Editing a nanobody against a Bacteroidales thioesterase-like protein

The starting design is a 115-residue nanobody that rests all three of its binding loops, CDR1 to CDR3, on a largely helical patch of its target, a fluoroacetyl-CoA-specific thioesterase-like domain-containing protein from Bacteroidales. Every structure and outcome here is computed, and none is measured in an assay.

Target sequence: MLIFMKTFTQTIHVDSSMTASKLGSGSLNVFATPAMVAWMENTAILSIENLEEGQTTVGIEINVKHLKASKVSEEITFTSTLIRQEKRIYEFEITAHDSKSNLIGSATHKRATVEIERFMRKLDK

Starting nanobody: QVQLQESGGGLVQPGGSLRLSCAASGSAFLFNLDGWYRQPPGKQREWVATIILAGLTTYADSVKGRFAISRDNAKNTVYLQMNDLKPEDTAVYYCNARLNAKESWGQGTQVTVSS

Computed backbone of the complex, before any changes:
Amino acid sequence: MLIFMKTFTQTIHVDSSMTASKLGSGSLNVFATPAMVAWMENTAILSIENLEEGQTTVGIEINVKHLKASKVSEEITFTSTLIRQEKRIYEFEITAHDSKSNLIGSATHKRATVEIERFMRKLDK
Amino acid sequence: QVQLQESGGGLVQPGGSLRLSCAASGSAFLFNLDGWYRQPPGKQREWVATIILAGLTTYADSVKGRFAISRDNAKNTVYLQMNDLKPEDTAVYYCNARLNAKESWGQGTQVTVSS
């Protein structure tokens, strides 16, 4: 059975601003795990549809594997697939591949729809 | 329903600098204003630079080291600082955002680099 799931794909070049040594997540001049995670989340956000005025999503869970190191200037392609949406919860599978099609990372991710103003008010209590 | 407005373009000599601005209006701007593209005369629109909410940036090879993208989330504005401009940077510059799987584009701002 073929199920039609929403996907979004984007490609970046690893920049010196995204390295472990630059971000403080390691000593090497390689693509940092937290930078990969940020791009994975960004890719998932860009696949979301049907937000109403005054809404956004917030991340509530991400489980990441960083499977292969990448040098500065390498091209990384991120793909996010929305695999489930129930009520206010979105669930994604996210992959990252280099230009040789090696899987360099993978994640599962959950985001929750929130009303922006209400959410921010609750933080002030 | 993101509305985008570019500004800051103009005529400049080679080696000069310009700073472009892209102001966004509407709801939910914090993570949807993604970057800059340009359309050189007679060519297709090409990607220039991207910034995400976390502040990570990436650039096209042709502008790396000369252009710097930044954002001011309080103003819902993204900037493109363009230094050491070259005639091949001549283009209409557009900013782009994506919300609900739909892309929004501004009207563009003309940058002309000519001696």

Residues are numbered sequentially along each chain, without an antibody scheme. In CDR2, Thr50, Ile52 and Thr58 gather around the target's Trp39. Phe31 of CDR1 leans on target Ile45, while Arg98, Asn100 and Ala101 of CDR3 hydrogen-bond to the target backbone between Leu46 and Leu51. At each step, a script edits the best nanobody so far, called the template.

What does S27H/L56P do, given that Ser27 only grazes target Glu53 and Leu56 sits against target Ala35? Predicted affinity falls, and the variant finds no reliable pose. Proline may distort CDR2 and give up leucine's packing, but its effect cannot be separated from the histidine's.

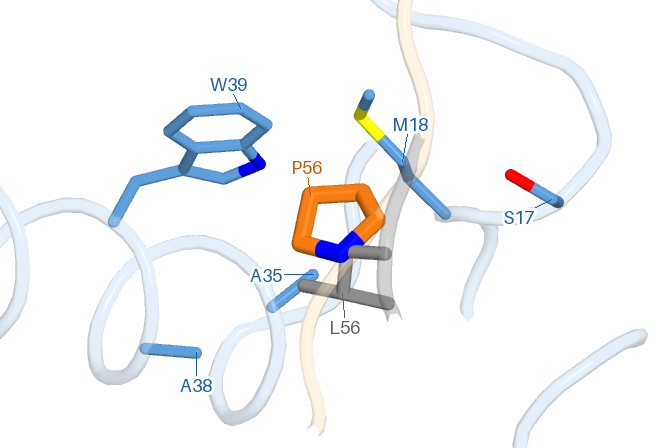
L56P is overlaid on the template's pose near target Ala35 and Trp39, with the old side chain gray, the new one orange and target residues blue. Throughout, dashed lines are the polar contacts of just the one model drawn; a bond that most other predictions lack is treated as absent in the text.

How does Y59W/L99A fare, when Tyr59 just brushes target Asp15 and Leu99 just brushes target Leu51? It comes out behind in the prediction, with its placement uncertain. Such light contacts do not explain the loss; either residue may help shape its own loop.

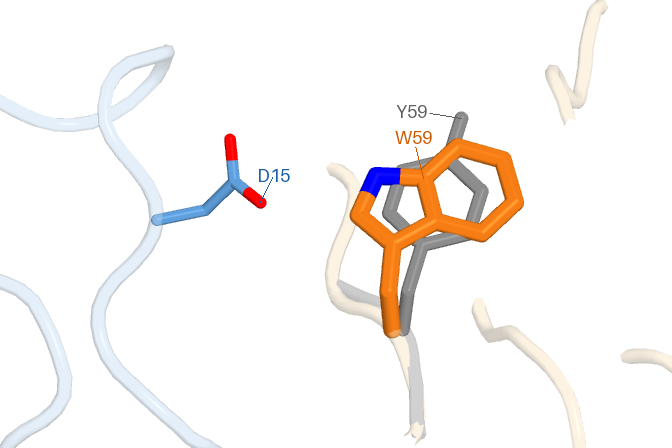
Y59W is overlaid on the template's pose beside target Asp15.

Ala28 has no lasting contact with the target, whereas Ala101 lies against target Glu49 and pairs its backbone with that of target Ile48. What follows from A28H/A101H? The variant underperforms in silico and has no dependable pose. A ring at position 101 might crowd the backbone pairing, though neither edit is tested alone.

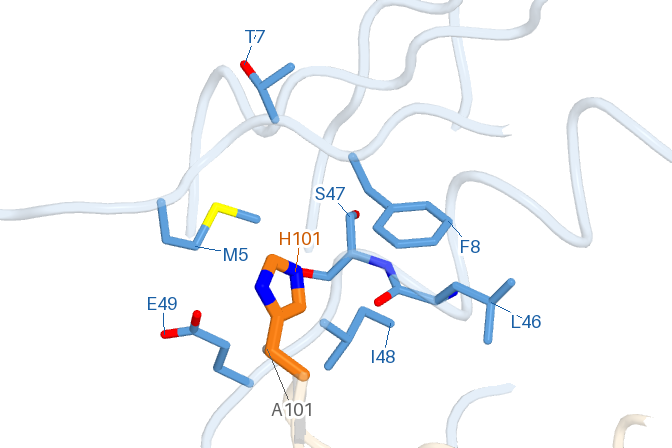
A101H is shown with target Leu46, Ser47, Ile48 and Glu49.

What about F31L/L56R, which replaces the residues resting on target Ile45 and Ala35, respectively? The pair is predicted to destabilize the complex, and no clear binding mode emerges. One plausible cause is arginine's charge arriving at a mostly nonpolar spot.

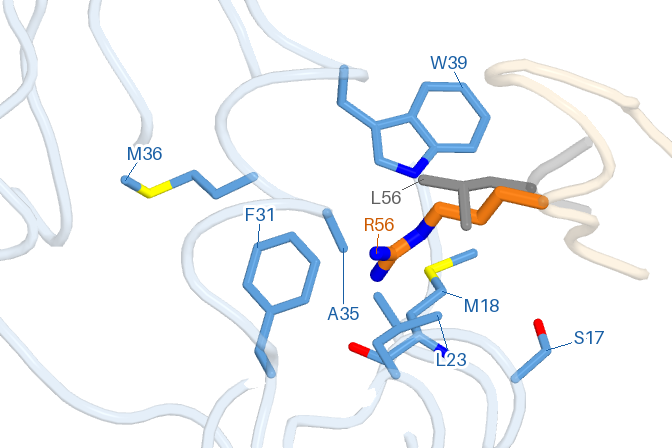
L56R is overlaid on the template's pose among target Met18, Ala35 and Trp39.

F31P/T57K removes the ring that covers target Ile45 and lengthens a residue that skims target Asp15, Ser17 and Met18. Which way does this step go? Predicted affinity rises, and both edits enter the template. Pro31 makes no steady contact, and Lys57 skims the same residues plus target Trp39. The gains lie elsewhere: the binder's Leu33 now meets target Leu46, and its Tyr59 backbone and Asp61 hydrogen-bond to target His13. This suggests that the pair reseats the nanobody, perhaps as proline restricts the shape of CDR1.

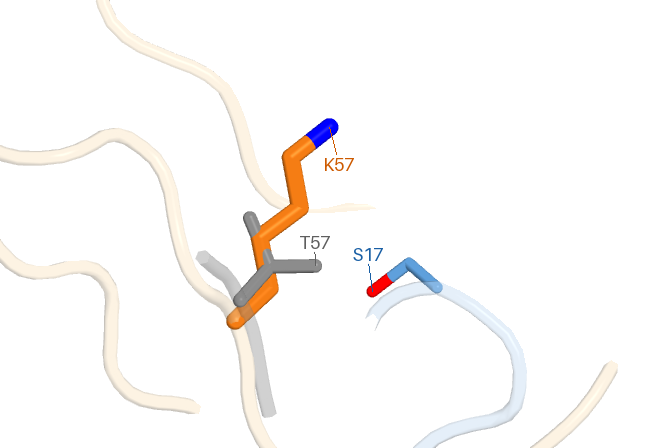
T57K is shown beside target Ser17.

In this template, Thr58 touches target Ile12 and Trp39 and hydrogen-bonds to the backbone of target His13, while Asn100 bonds to the backbone of target Asn50 and Leu51. What does T58L/N100W bring? Predicted affinity falls steeply, leaving no trustworthy pose. Leucine lacks threonine's hydroxyl and tryptophan is much bulkier than asparagine, so lost hydrogen bonds and crowding may both contribute.

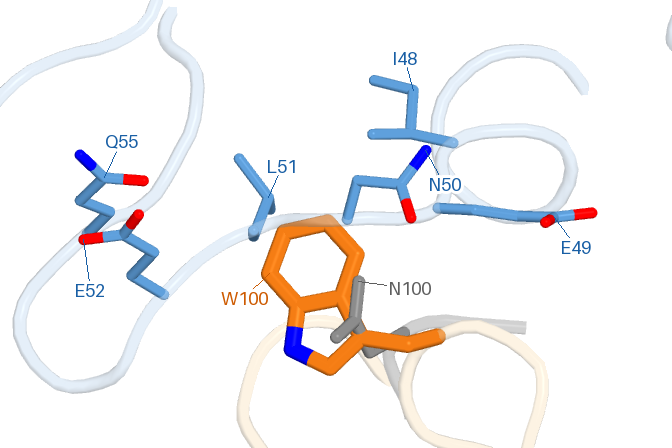
N100W is overlaid on the template's pose near target Ile48, Asn50 and Leu51.

Ile52 nestles against target Trp39 and Asn42. How does I52K compare? It comes out far behind in the prediction, and its position on the target is unresolved. This lone edit probably buries a charge where a branched hydrocarbon covered the tryptophan ring.

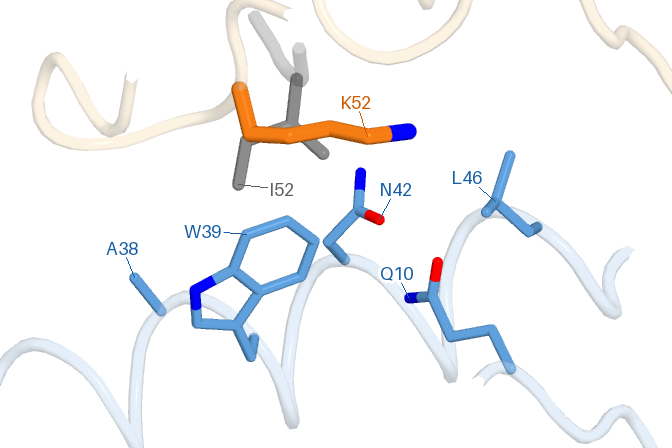
I52K is shown among target Ala38, Trp39 and Asn42.

What happens when N100G removes the side chain that touches target Leu51 and bonds to the backbone there and at target Asn50? The edit is predicted to destabilize the complex greatly, and no firm pose remains. Glycine offers no side-chain contacts and may also leave CDR3 too flexible.

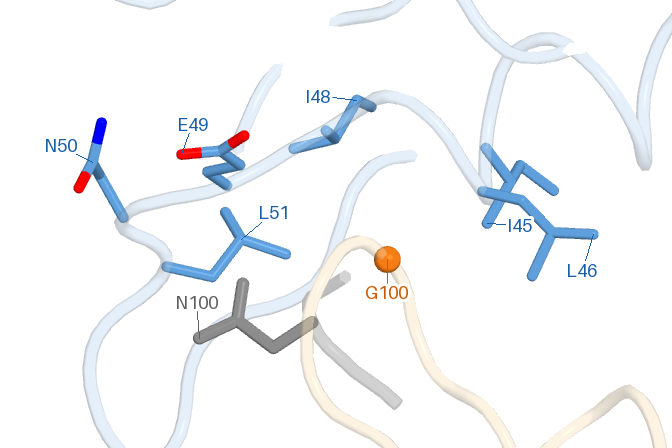
N100G is overlaid on the template's pose beside target Ile48, Asn50 and Leu51.

Tyr59 now rests on target Asp15 and bonds through its backbone to target His13. Arg98 lies across target Phe8 and Leu46, bonding to the latter's backbone. Where does Y59D/R98N land? It underperforms badly in silico, without a settled pose. Asp59 could be repelled by target Asp15, and asparagine may be too short to cover the surface that arginine spans.

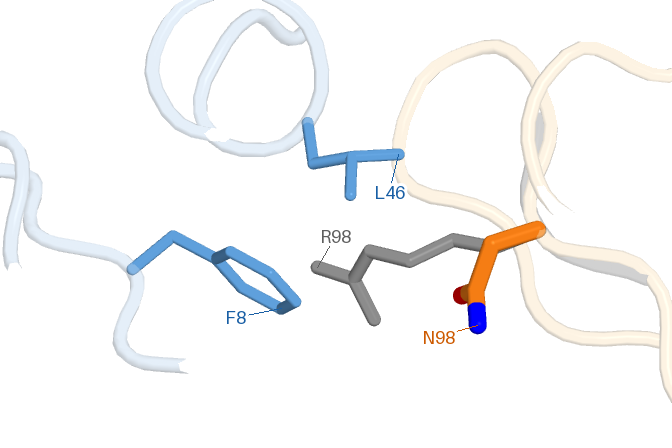
R98N is overlaid on the template's pose next to target Phe8 and Leu46.

Leu33 sits against target Leu46. What does an aromatic ring do here, in L33Y? Predicted affinity rises sharply, and this variant becomes the template. Tyr33 keeps the same partner, and the binder's Phe29 gains a contact with target Ile116, while its Arg98 and Asn100 lose their hydrogen bonds to the target backbone. The broader ring probably covers the helix more fully, with better CDR1 packing outweighing the lost bonds.

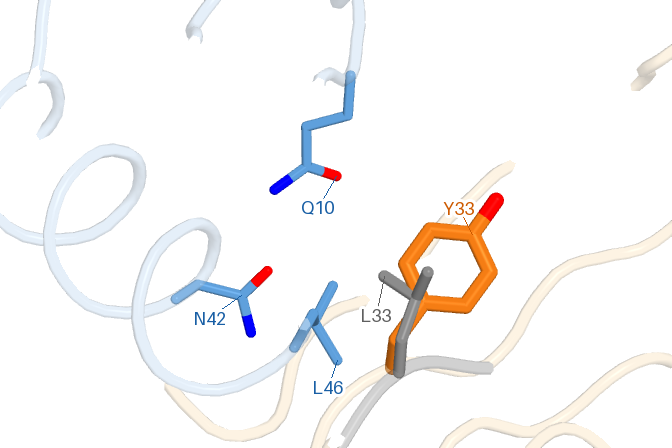
L33Y is shown with target Gln10, Asn42 and Leu46.

With Tyr33 in place, Ile52 still contacts target Trp39 and Asn42. What is the effect of I52P? The variant comes out far behind in the prediction and cannot be placed reliably. Avoiding a charge seems insufficient here: proline has less reach than isoleucine and may bend the start of CDR2.

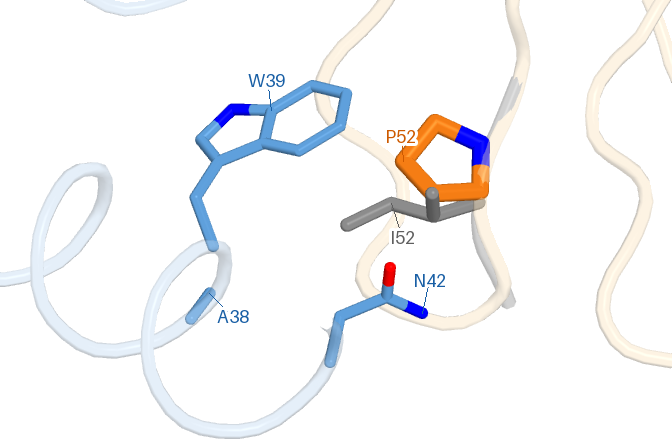
I52P is overlaid on the template's pose by target Ala38, Trp39 and Asn42.

Leu56 now lies against both Ala35 and Trp39 of the target. What comes of L56I, a swap for its isomer? Predicted affinity falls a long way. Ile56 keeps both partners and adds target Met18, so the contacts alone do not explain the result. Branching nearer the backbone may strain the loop or worsen the fit.

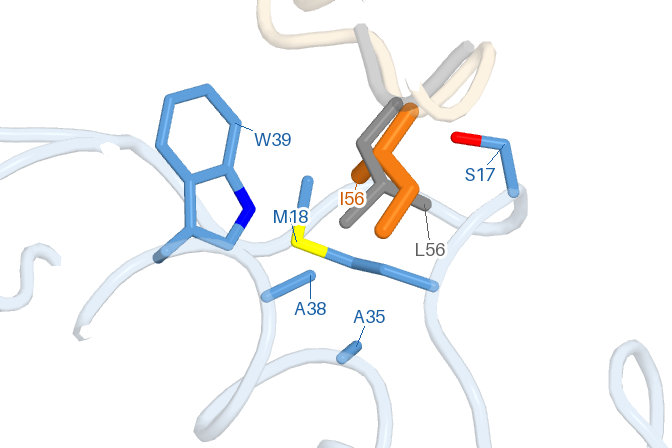
L56I is shown among target Met18, Ala35 and Trp39.

What if I52W sets a large ring where isoleucine meets target Trp39 and Asn42? The edit is predicted to destabilize the complex severely, and no convincing pose appears. Tryptophan is probably too big. Taken with lysine and proline, it suggests that this site selects for shape as well as nonpolar character.

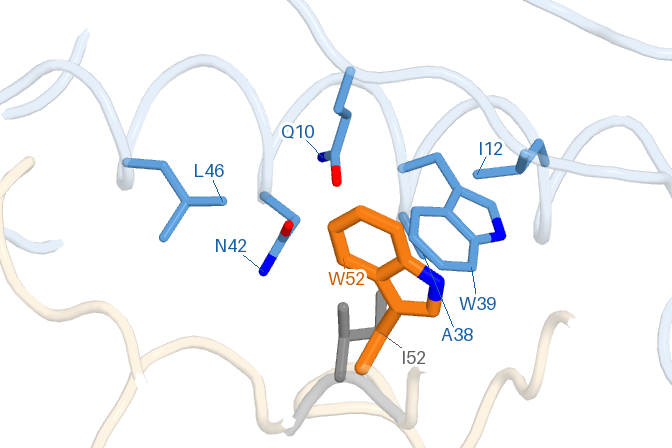
I52W is overlaid on the template's pose near target Gln10, Trp39 and Asn42.

I52A/N100S shortens both Ile52, on target Trp39 and Asn42, and Asn100, which now rests on target Ile48. How do the smaller residues do? They underperform by a wide margin in silico, with the pose left in doubt. Either could leave a gap at the interface, although this step cannot apportion the loss.

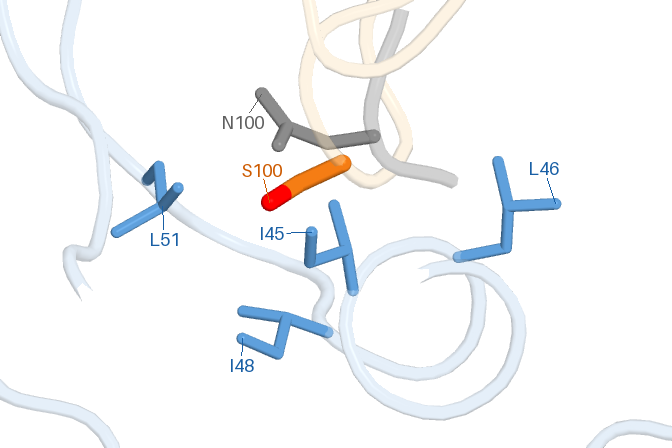
N100S is shown with target Ile45, Leu46, Ile48 and Leu51.

Thr58 still touches target Ile12 and Trp39 and bonds to target His13, and Ala101 still pairs with the backbone of target Ile48 beside Glu49. What does T58P/A101S yield? Predicted affinity falls heavily, and the nanobody has no well-defined placement. Proline lacks both a hydroxyl and a backbone NH, so it may disrupt the bonding around target His13; serine's share is unknown.

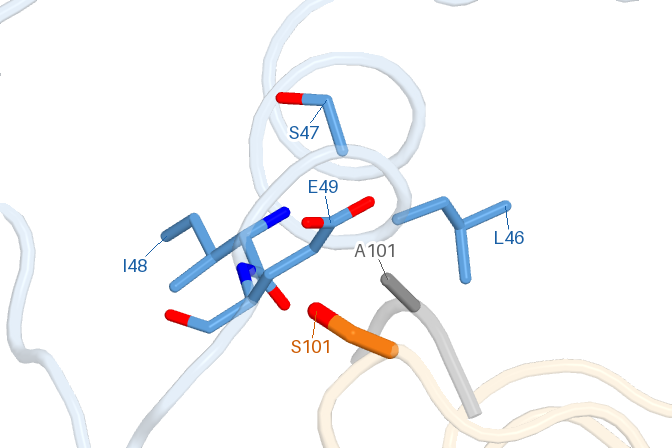
A101S is overlaid on the template's pose alongside target Ser47, Ile48 and Glu49.

In CDR1, Phe29 touches target Ile116, while Asn32 leans on target Ile45 and bonds through its backbone to target Asn42. How does F29L/N32H turn out? It comes out ahead in the prediction, and the template takes both edits. Leu29 and His32 keep the same contacts, so no new partner explains the gain. Leucine may fit more neatly, or the histidine ring may cover more of target Ile45.

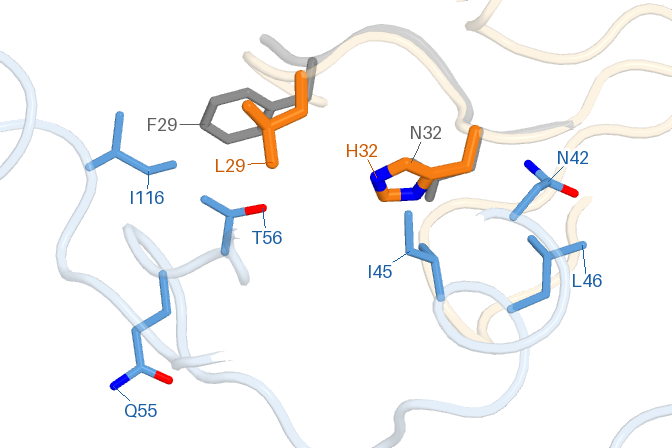
F29L and N32H are shown with target Asn42, Ile45 and Ile116.

Ile52 and Leu56 share target Trp39 and also touch target Asn42 and Ala35, respectively. What results from I52R/L56Y? The pair is predicted to destabilize the complex strongly, and gives no credible pose. Added charge and bulk probably overfill a closely fitted patch, in keeping with the earlier edits at both positions.

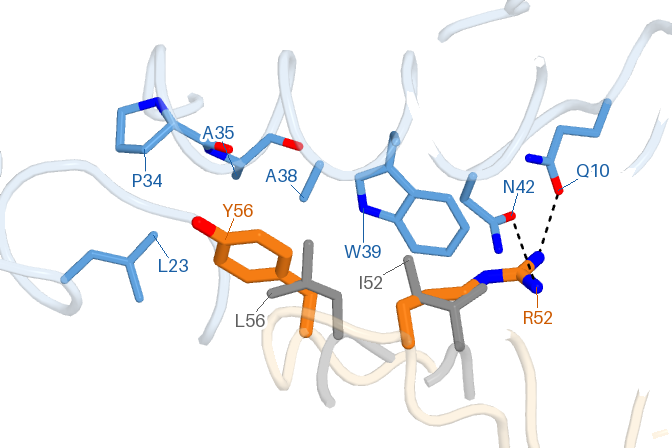
I52R and L56Y are shown around target Ala35, Trp39 and Asn42.

Ala54 hardly reaches target Ala38, whereas Ala101 fits against target Ser47 and Glu49 and pairs with the backbone of target Ile48. Which way does A54G/A101V move the design? It comes out far behind in the prediction. Gly54 has no steady contact. Val101 keeps the pairing and adds a backbone bond to target Leu46, but the binder's Asn100 loses contact with target Ile48. Valine may displace CDR3, or glycine may loosen CDR2, at a cost that the extra bond does not repay.

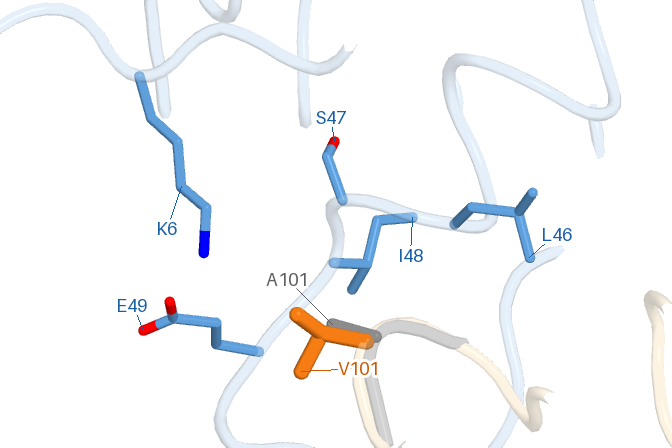
A101V is shown with target Leu46, Ser47, Ile48 and Glu49.

His32 contacts target Asn42 and Ile45, and Arg98 stretches over target Phe8 and Leu46. How does H32L/R98L suit these mostly nonpolar partners? It underperforms greatly in silico, and its pose is uncertain. Leucine may lack the reach of arginine or the flat face of histidine, so matching polarity alone seems insufficient.

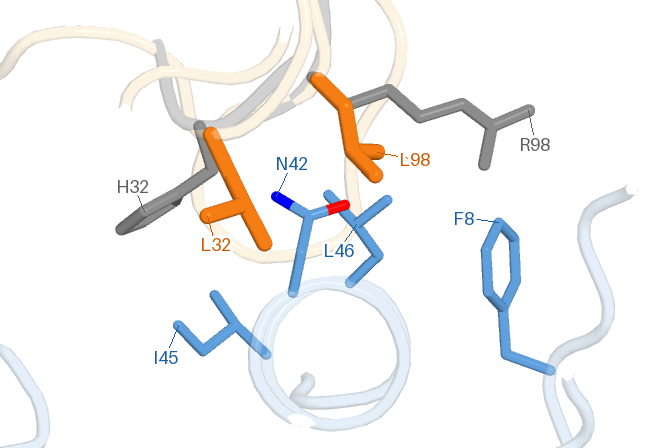
H32L and R98L are overlaid on the template's pose near target Phe8, Asn42, Ile45 and Leu46.

The best design overall carries F29L/F31P/N32H/L33Y/T57K. It comes out far ahead of the starting nanobody in the prediction, with a confidently modelled interface.

Final nanobody: QVQLQESGGGLVQPGGSLRLSCAASGSALLPHYDGWYRQPPGKQREWVATIILAGLKTYADSVKGRFAISRDNAKNTVYLQMNDLKPEDTAVYYCNARLNAKESWGQGTQVTVSS

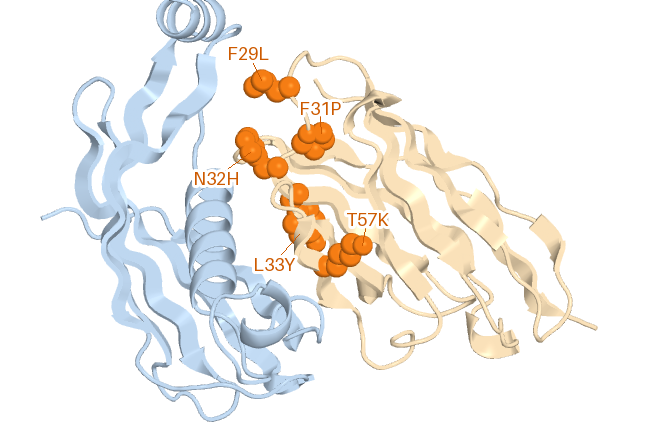
The whole final complex shows the target in pale blue and the binder in pale orange, with side chains that differ from the start as orange spheres.

The predictions favor a binder that surrounds target Trp39 with Thr50, Ile52, Leu56 and Thr58. Shape appears critical here: isoleucine at 52 and leucine at 56 come out ahead of every variant that replaces them. Next to this core, the binder's Thr58, Tyr59 backbone and Asp61 hydrogen-bond to target His13, its framework Trp47 rests on that histidine, and its Lys64 bonds to target Ser73.

In CDR1, they favor tyrosine at 33 over target Leu46, the only gain traced to a single edit. Leu29 on target Ile116 and His32 on target Ile45 are supported only as a pair, as are Pro31 and CDR2's Lys57. In CDR3, they favor the long Arg98 across target Phe8 and Leu46, asparagine at 100, and a small alanine at 101, where the backbone pairs with target Ile48.

The predictions argue against charge, large rings or proline around target Trp39, and against trimming or enlarging the contact residues of CDR3, although much of that evidence comes from paired edits. They also caution against judging by added contacts, since a variant can gain one while its predicted affinity falls sharply.